Design review of a minibinder against a Phenylobacterium helix-hairpin-helix protein

The binder covers a surface of helices and loops where exposed leucines, prolines and aromatic rings lie beside acidic side chains. This surface belongs to a helix-hairpin-helix domain-containing protein from Phenylobacterium, and the 89-residue minibinder meets it mainly through its first and third helices.

Target sequence, possibly a single domain of the protein: MDLNTASVESMAKLVGLDRAYDLLLWRPYLDWSELGAVPGFGPALIAKLKTAGARIKLPGDPRTFCDQLNLPR

Starting binder: DLTMSRAETEAVFLDQVGKVVEYIRQNHPDFTEADLEEAYRELEAVALEQVDRADYSDVLGSFRDFKKAIGPKVKEVTGRITARKRAAQ

Predicted structure:
Amino acid sequence: MDLNTASVESMAKLVGLDRAYDLLLWRPYLDWSELGAVPGFGPALIAKLKTAGARIKLPGDPRTFCDQLNLPR
Amino acid sequence: DLTMSRAETEAVFLDQVGKVVEYIRQNHPDFTEADLEEAYRELEAVALEQVDRADYSDVLGSFRDFKKAIGPKVKEVTGRITARKRAAQ
Repeated sequence: MDLNTASVESMAKLVGLDRAYDLLLWRPYLDWSELGAVPGFGPALIAKLKTAGARIKLPGDPRTFCDQLNLPR
Repeated sequence: DLTMSRAETEAVFLDQVGKVVEYIRQNHPDFTEADLEEAYRELEAVALEQVDRADYSDVLGSFRDFKKAIGPKVKEVTGRITARKRAAQ
């Protein structure tokens, strides 16, 4: 599961619906250090995501993230 | 690296502030419009400071730094408003 592209439903199975929407709100992510800034995400929940196989995938072209930022490419 | 103008970077950061304030509204139904305006003004100030410090040739890195700055501020502001409201009961 990629934190930058996973569906809310897939994330909610791991962290619940409210936390899944929090993850969506704070996209995009470059690395795991950003997760501590997301409300409700302490070390235990972050570790749970890593253990469940969650990933942070970076696209080869960073302009792919423009859609998540609501900007034209 | 993602390069944007200062104006585009500001739009990104302020759009995020707007989304964060709506998140606060949804999670704090007892907050008045004055409370939400207080939160907005404090978060806006952080965002504008971060735009001034941003590296416009690396906007994704700057957005990461902005999130690290604003996340603790959200906790501080909402905690302060909540404590103030409970003290007034």

The structures and binding effects described here are model predictions, and experiments might show something different. Each variant is made from, and compared with, the working design, meaning the best one so far.

1. p.Glu8Ser/p.Val12Arg changes binder helix 1, where Glu8 grazes target Leu71 and Val12 rests against target Leu69 and Leu71. The variant is a far poorer predicted binder. It has no reliable modelled placement. A long, charged arginine probably suits those leucines badly, though neither mutation is tested alone.

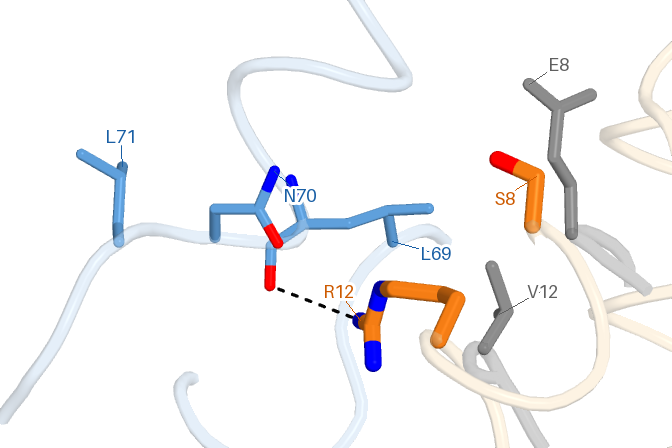
p.Glu8Ser/p.Val12Arg near target Leu69, Asn70 and Leu71, with old side chains gray, new ones orange and target residues blue. Each close-up shows one of several predicted models, with close polar atoms joined by dashes; a bond that most other predictions lack is treated as absent in the text.

2. p.Tyr23Arg replaces a helix 1 ring lying against target Asp22, Leu25 and Pro39. The result is a better predicted binder and becomes the working design. Arg23 keeps the Leu25 contact, forms salt bridges with target Asp18 and Asp22, and hydrogen-bonds to the Asp18 backbone. Positive charge likely suits this acidic patch.

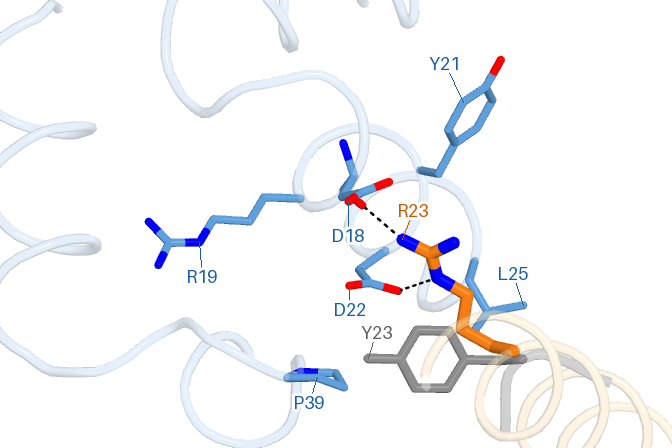
p.Tyr23Arg with target Asp18, Asp22, Leu25 and Pro39.

3. p.Asp1Ser/p.Asn27Lys alters the binder's first residue, which brushes target Pro62, and a helix 1 position with no lasting target contact. This gives a better predicted binder, and both mutations are carried forward. Ser1 remains peripheral, while Lys27 forms a salt bridge with target Asp22. That bridge is a plausible cause, but the two effects are not separated.

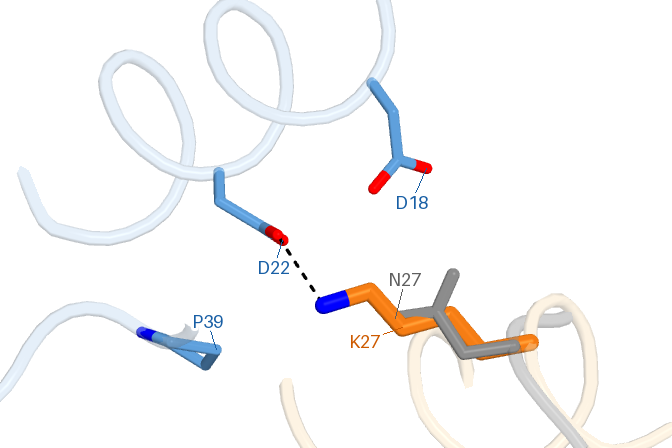
p.Asn27Lys with target Asp18, Asp22 and Pro39.

4. p.Gln16Glu changes a helix 1 amide that hydrogen-bonds to the backbone of target Leu25. A far poorer predicted binder results. Its position on the target is uncertain, but glutamate cannot donate a hydrogen bond as glutamine does, and its charge is probably unwelcome beside target Leu25 and Trp26.

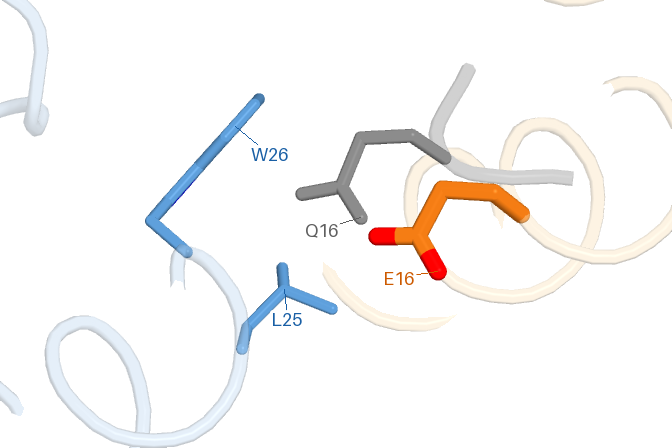
p.Gln16Glu with target Leu25 and Trp26.

5. p.Phe63Leu shrinks a helix 3 residue seated against target Pro28 and Leu69. The variant is a poorer predicted binder. Leu63 reaches both partners, so the difference may lie in how fully it fills the space.

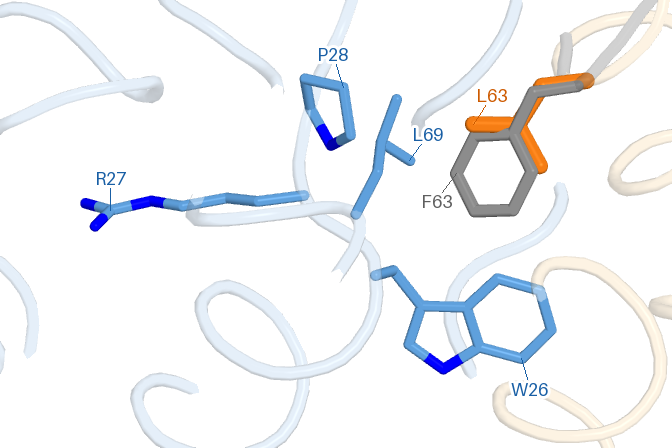
p.Phe63Leu with target Trp26, Arg27, Pro28 and Leu69.

6. p.Leu60Ile reshapes a helix 3 side chain touching target Leu30, Pro62 and Phe65. It makes a poorer predicted binder. Ile60 keeps Leu30 and Phe65 and trades Pro62 for target Pro28 and Leu69. These contacts do not explain the decline; branching next to the backbone may fit the helix less well.

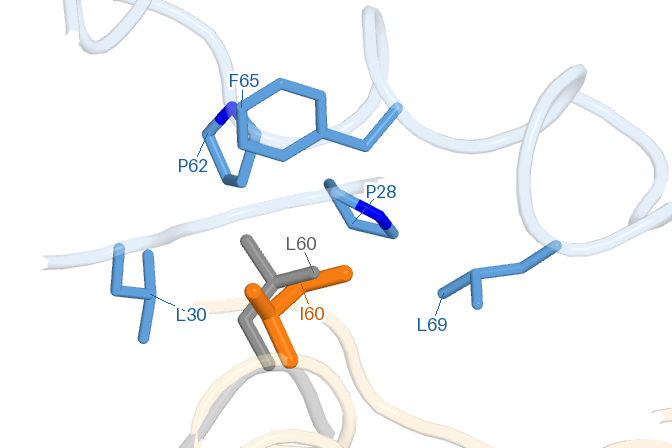
p.Leu60Ile with target Pro28, Leu30, Pro62, Phe65 and Leu69.

7. p.Leu60Met puts an unbranched chain in place of the same leucine, beside target Leu30, Pro62 and Phe65. Predicted binding is about the same, and Leu60 stays. Met60 touches target Pro28 and Phe65, which suggests that a flexible hydrophobic chain can find a comparable fit.

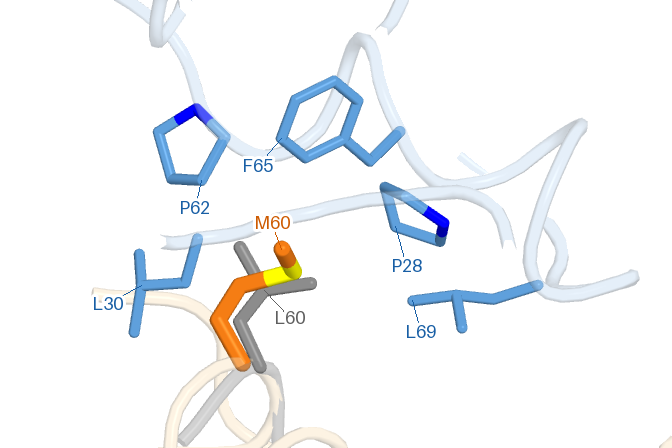
p.Leu60Met with target Pro28, Leu30, Pro62 and Phe65.

8. p.Arg64Met removes a helix 3 charge that pairs with target Asp31, on a side chain running along target Leu30 and Glu34. The outcome is a poorer predicted binder. Met64 retains only the Glu34 contact, and the missing salt bridge is a likely cost.

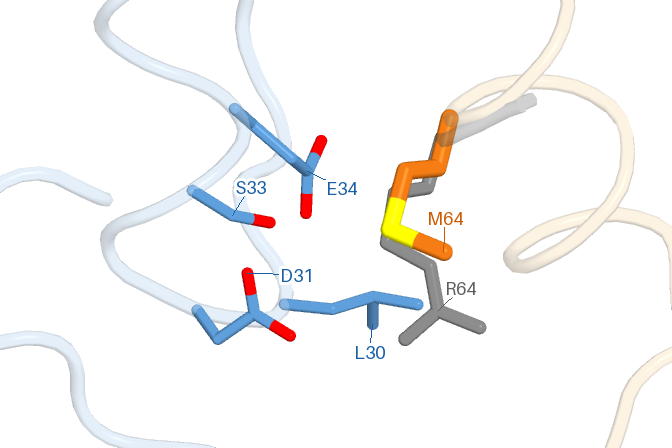
p.Arg64Met with target Leu30, Asp31 and Glu34.

9. p.Gln16Phe exchanges the amide bonded to the backbone of target Leu25 for an aromatic ring. This variant is a better predicted binder and becomes the working design. Phe16 lies against target Leu25 and Trp26, where nonpolar contact apparently more than repays the lost hydrogen bond.

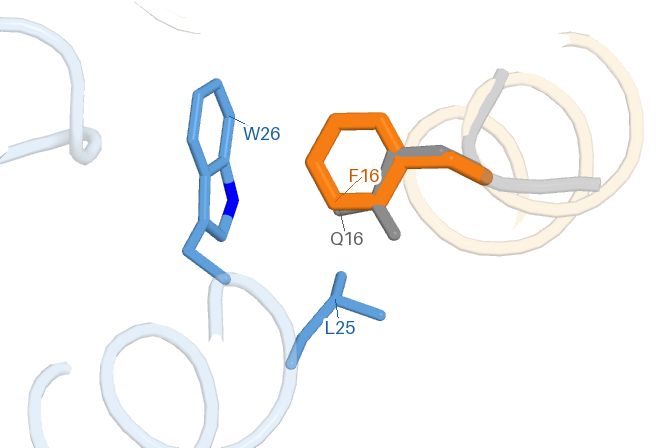
p.Gln16Phe with target Leu25 and Trp26.

10. p.Ile70Leu moves the branch in a helix 3 residue touching target Trp26. The variant is a comparable predicted binder and is not kept. Leu70 still meets Trp26, which seems to accept either shape. Elsewhere, binder Lys75 loses its hydrogen bond to the backbone of target Gly36.

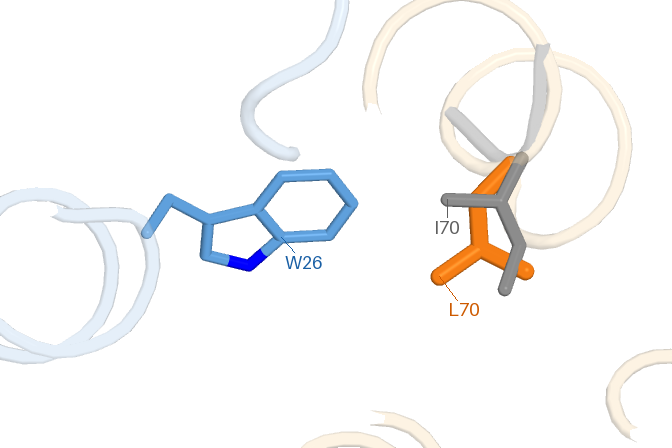
p.Ile70Leu with target Trp26.

11. p.Phe16Tyr adds a hydroxyl to the ring covering target Leu25 and Trp26. The result is a far poorer predicted binder. Tyr16 keeps Leu25, loses Trp26 and hydrogen-bonds to the backbones of target Arg27 and Gln68. Satisfying the hydroxyl may draw the ring out of a favorable position, although the contacts hardly explain so large a drop.

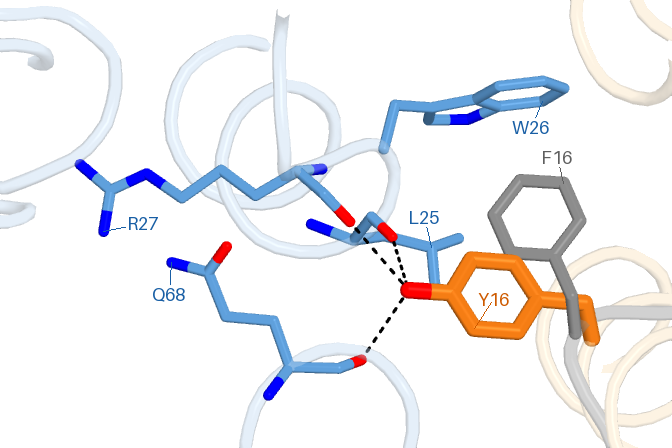
p.Phe16Tyr with target Leu25, Trp26, Arg27 and Gln68.

12. p.Asp15Trp/p.Leu60Phe enlarges Asp15 in helix 1, which skims target Asn70, and Leu60, now touching target Leu30, Pro62, Phe65 and Leu69. Together they make a poorer predicted binder. Trp15 rests on target Leu69 and Asn70, and Phe60 keeps the leucine's partners. Crowding is possible, but neither mutation can be singled out.

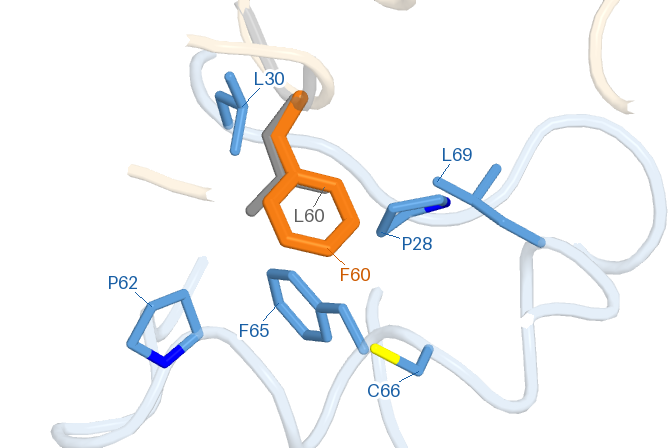
p.Leu60Phe with target Leu30, Pro62, Phe65 and Leu69.

13. p.Lys19Pro replaces a helix 1 lysine leaning on target Leu25. Predicted binding hardly changes, and Lys19 stays. Pro19 also touches Leu25, while binder Arg23 no longer does. Proline usually strains a helix, so this apparent tolerance deserves caution.

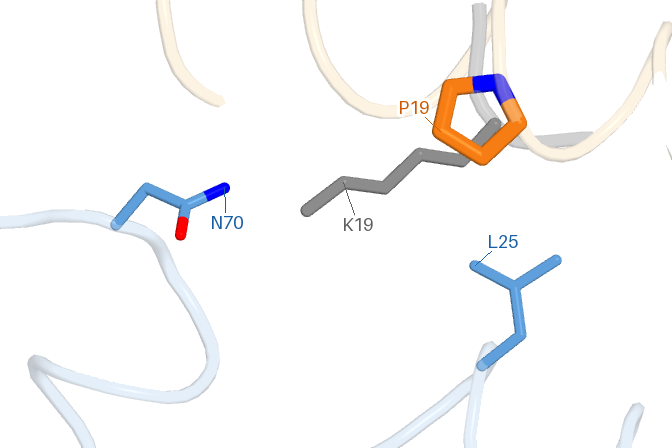
p.Lys19Pro with target Leu25 and Asn70.

14. p.Asp15Tyr places a ring where aspartate only just reaches target Asn70. The variant is neither a better nor a poorer predicted binder and is set aside. Tyr15 makes fuller contact with Asn70, but covering this polar loop residue seems to add little.

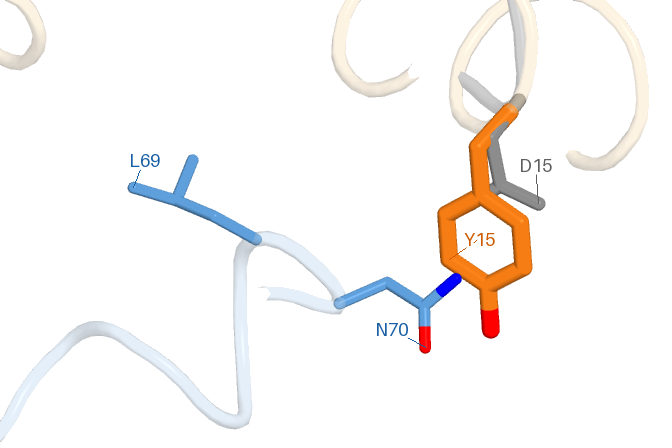
p.Asp15Tyr with target Leu69 and Asn70.

15. p.Phe63Leu again removes the ring against target Pro28 and Leu69, now with Phe16 in the binder. Once more it is a poorer predicted binder. Leu63 touches only Pro28, and binder Val12 also loses Leu69. Both results suggest that leucine is too small here.

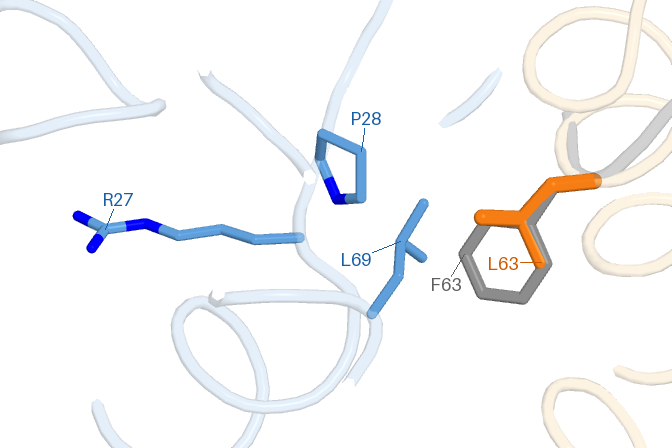
p.Phe63Leu with target Arg27, Pro28 and Leu69.

16. p.Lys19Arg swaps the lysine on target Leu25 for another basic residue. This yields a similar predicted binder, leaving the working design unchanged. The new arginine touches Leu25 without forming a salt bridge, and binder Val74 gains contact with target Trp26. As with proline, side-chain identity seems to matter little.

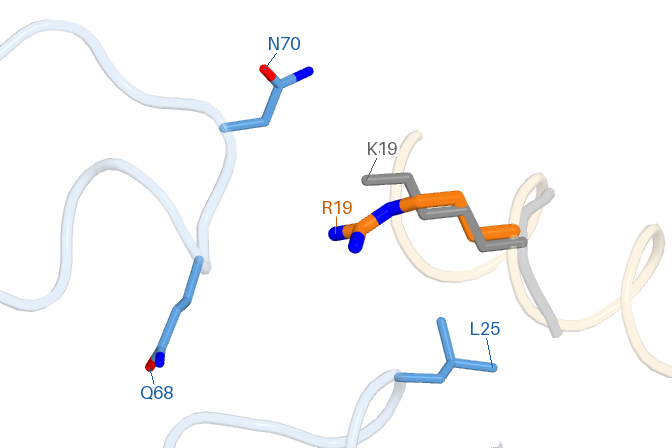
p.Lys19Arg with target Leu25, Gln68 and Asn70.

17. p.Lys75Gln neutralizes a helix 3 residue that hydrogen-bonds to the backbone of target Gly36. Predicted binding stays about level, and Lys75 is retained. Gln75 has no persistent target contact, so that bond appears dispensable.

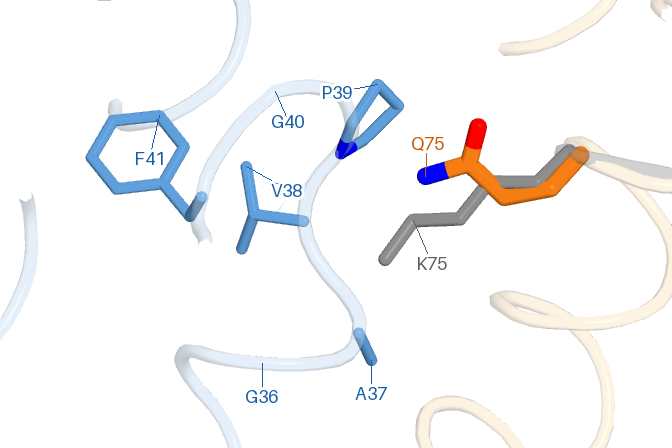
p.Lys75Gln with the target stretch from Gly36 to Phe41.

18. p.Lys27Glu/p.Arg64Leu changes Lys27, paired with target Asp22, and Arg64, paired with target Asp31 and lying along Leu30 and Glu34. The variant is a far poorer predicted binder. Glu27 forms a salt bridge with target Arg19 but sits near the like charges of Asp18 and Asp22, while Leu64 touches target Pro28 and Leu30. Binder Arg23 loses its bridge to Asp18 and comes close to target Arg19, and binder Lys67 loses its bridge to Glu34. Disrupted charge pairing is the likely cause, with each mutation's share unknown.

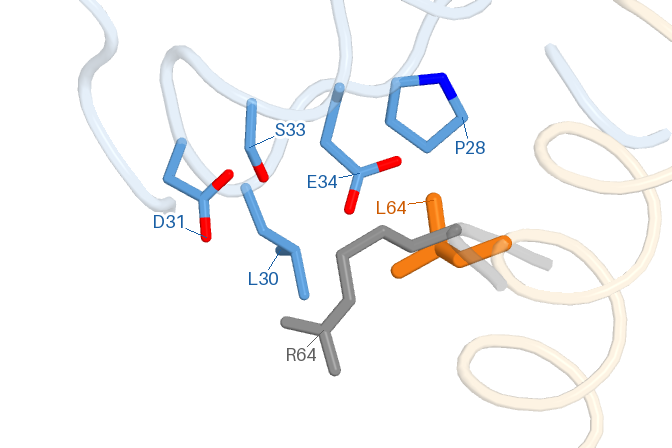
p.Arg64Leu with target Pro28, Leu30, Asp31 and Glu34.

The best design overall is variant 9, a far better predicted binder than the start, with a confidently modelled interface. It carries p.Asp1Ser/p.Gln16Phe/p.Tyr23Arg/p.Asn27Lys.

Final binder: SLTMSRAETEAVFLDFVGKVVERIRQKHPDFTEADLEEAYRELEAVALEQVDRADYSDVLGSFRDFKKAIGPKVKEVTGRITARKRAAQ

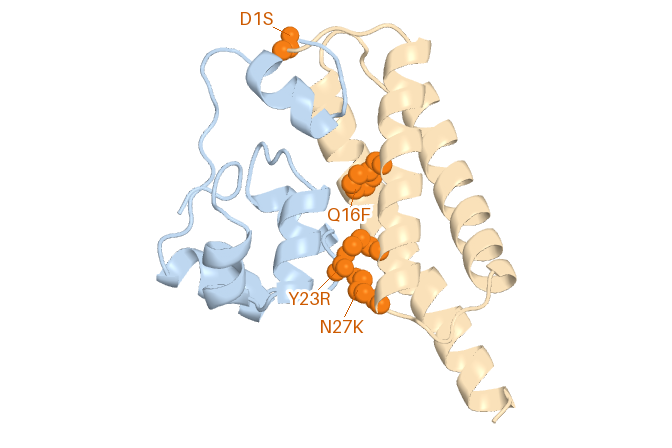
The final complex, with the target pale blue, the binder pale orange and side chains that differ from the start as orange spheres.

The predictions favor a closely fitted hydrophobic center. Binder position 16 does best with phenylalanine against target Leu25 and Trp26, and position 63 prefers phenylalanine to leucine against target Pro28 and Leu69. Position 60 accepts leucine or methionine, and position 70 isoleucine or leucine. Position 12 is probably best kept nonpolar, though the evidence comes from a paired change.

Around that center, the predictions favor positive side chains facing the target's acids: Arg23 at Asp18 and Asp22, Arg64 at Asp31, and probably Lys27 at Asp22. Binder Lys67 pairs with target Glu34 and hydrogen-bonds to the backbones of Trp26 and Pro28, but its importance is untested. Binder positions 15, 19 and 75 show little response to the single mutations tried. The predictions argue against glutamate or tyrosine at 16, isoleucine at 60, leucine at 63, and removing or reversing the positive charges that face the acidic patches.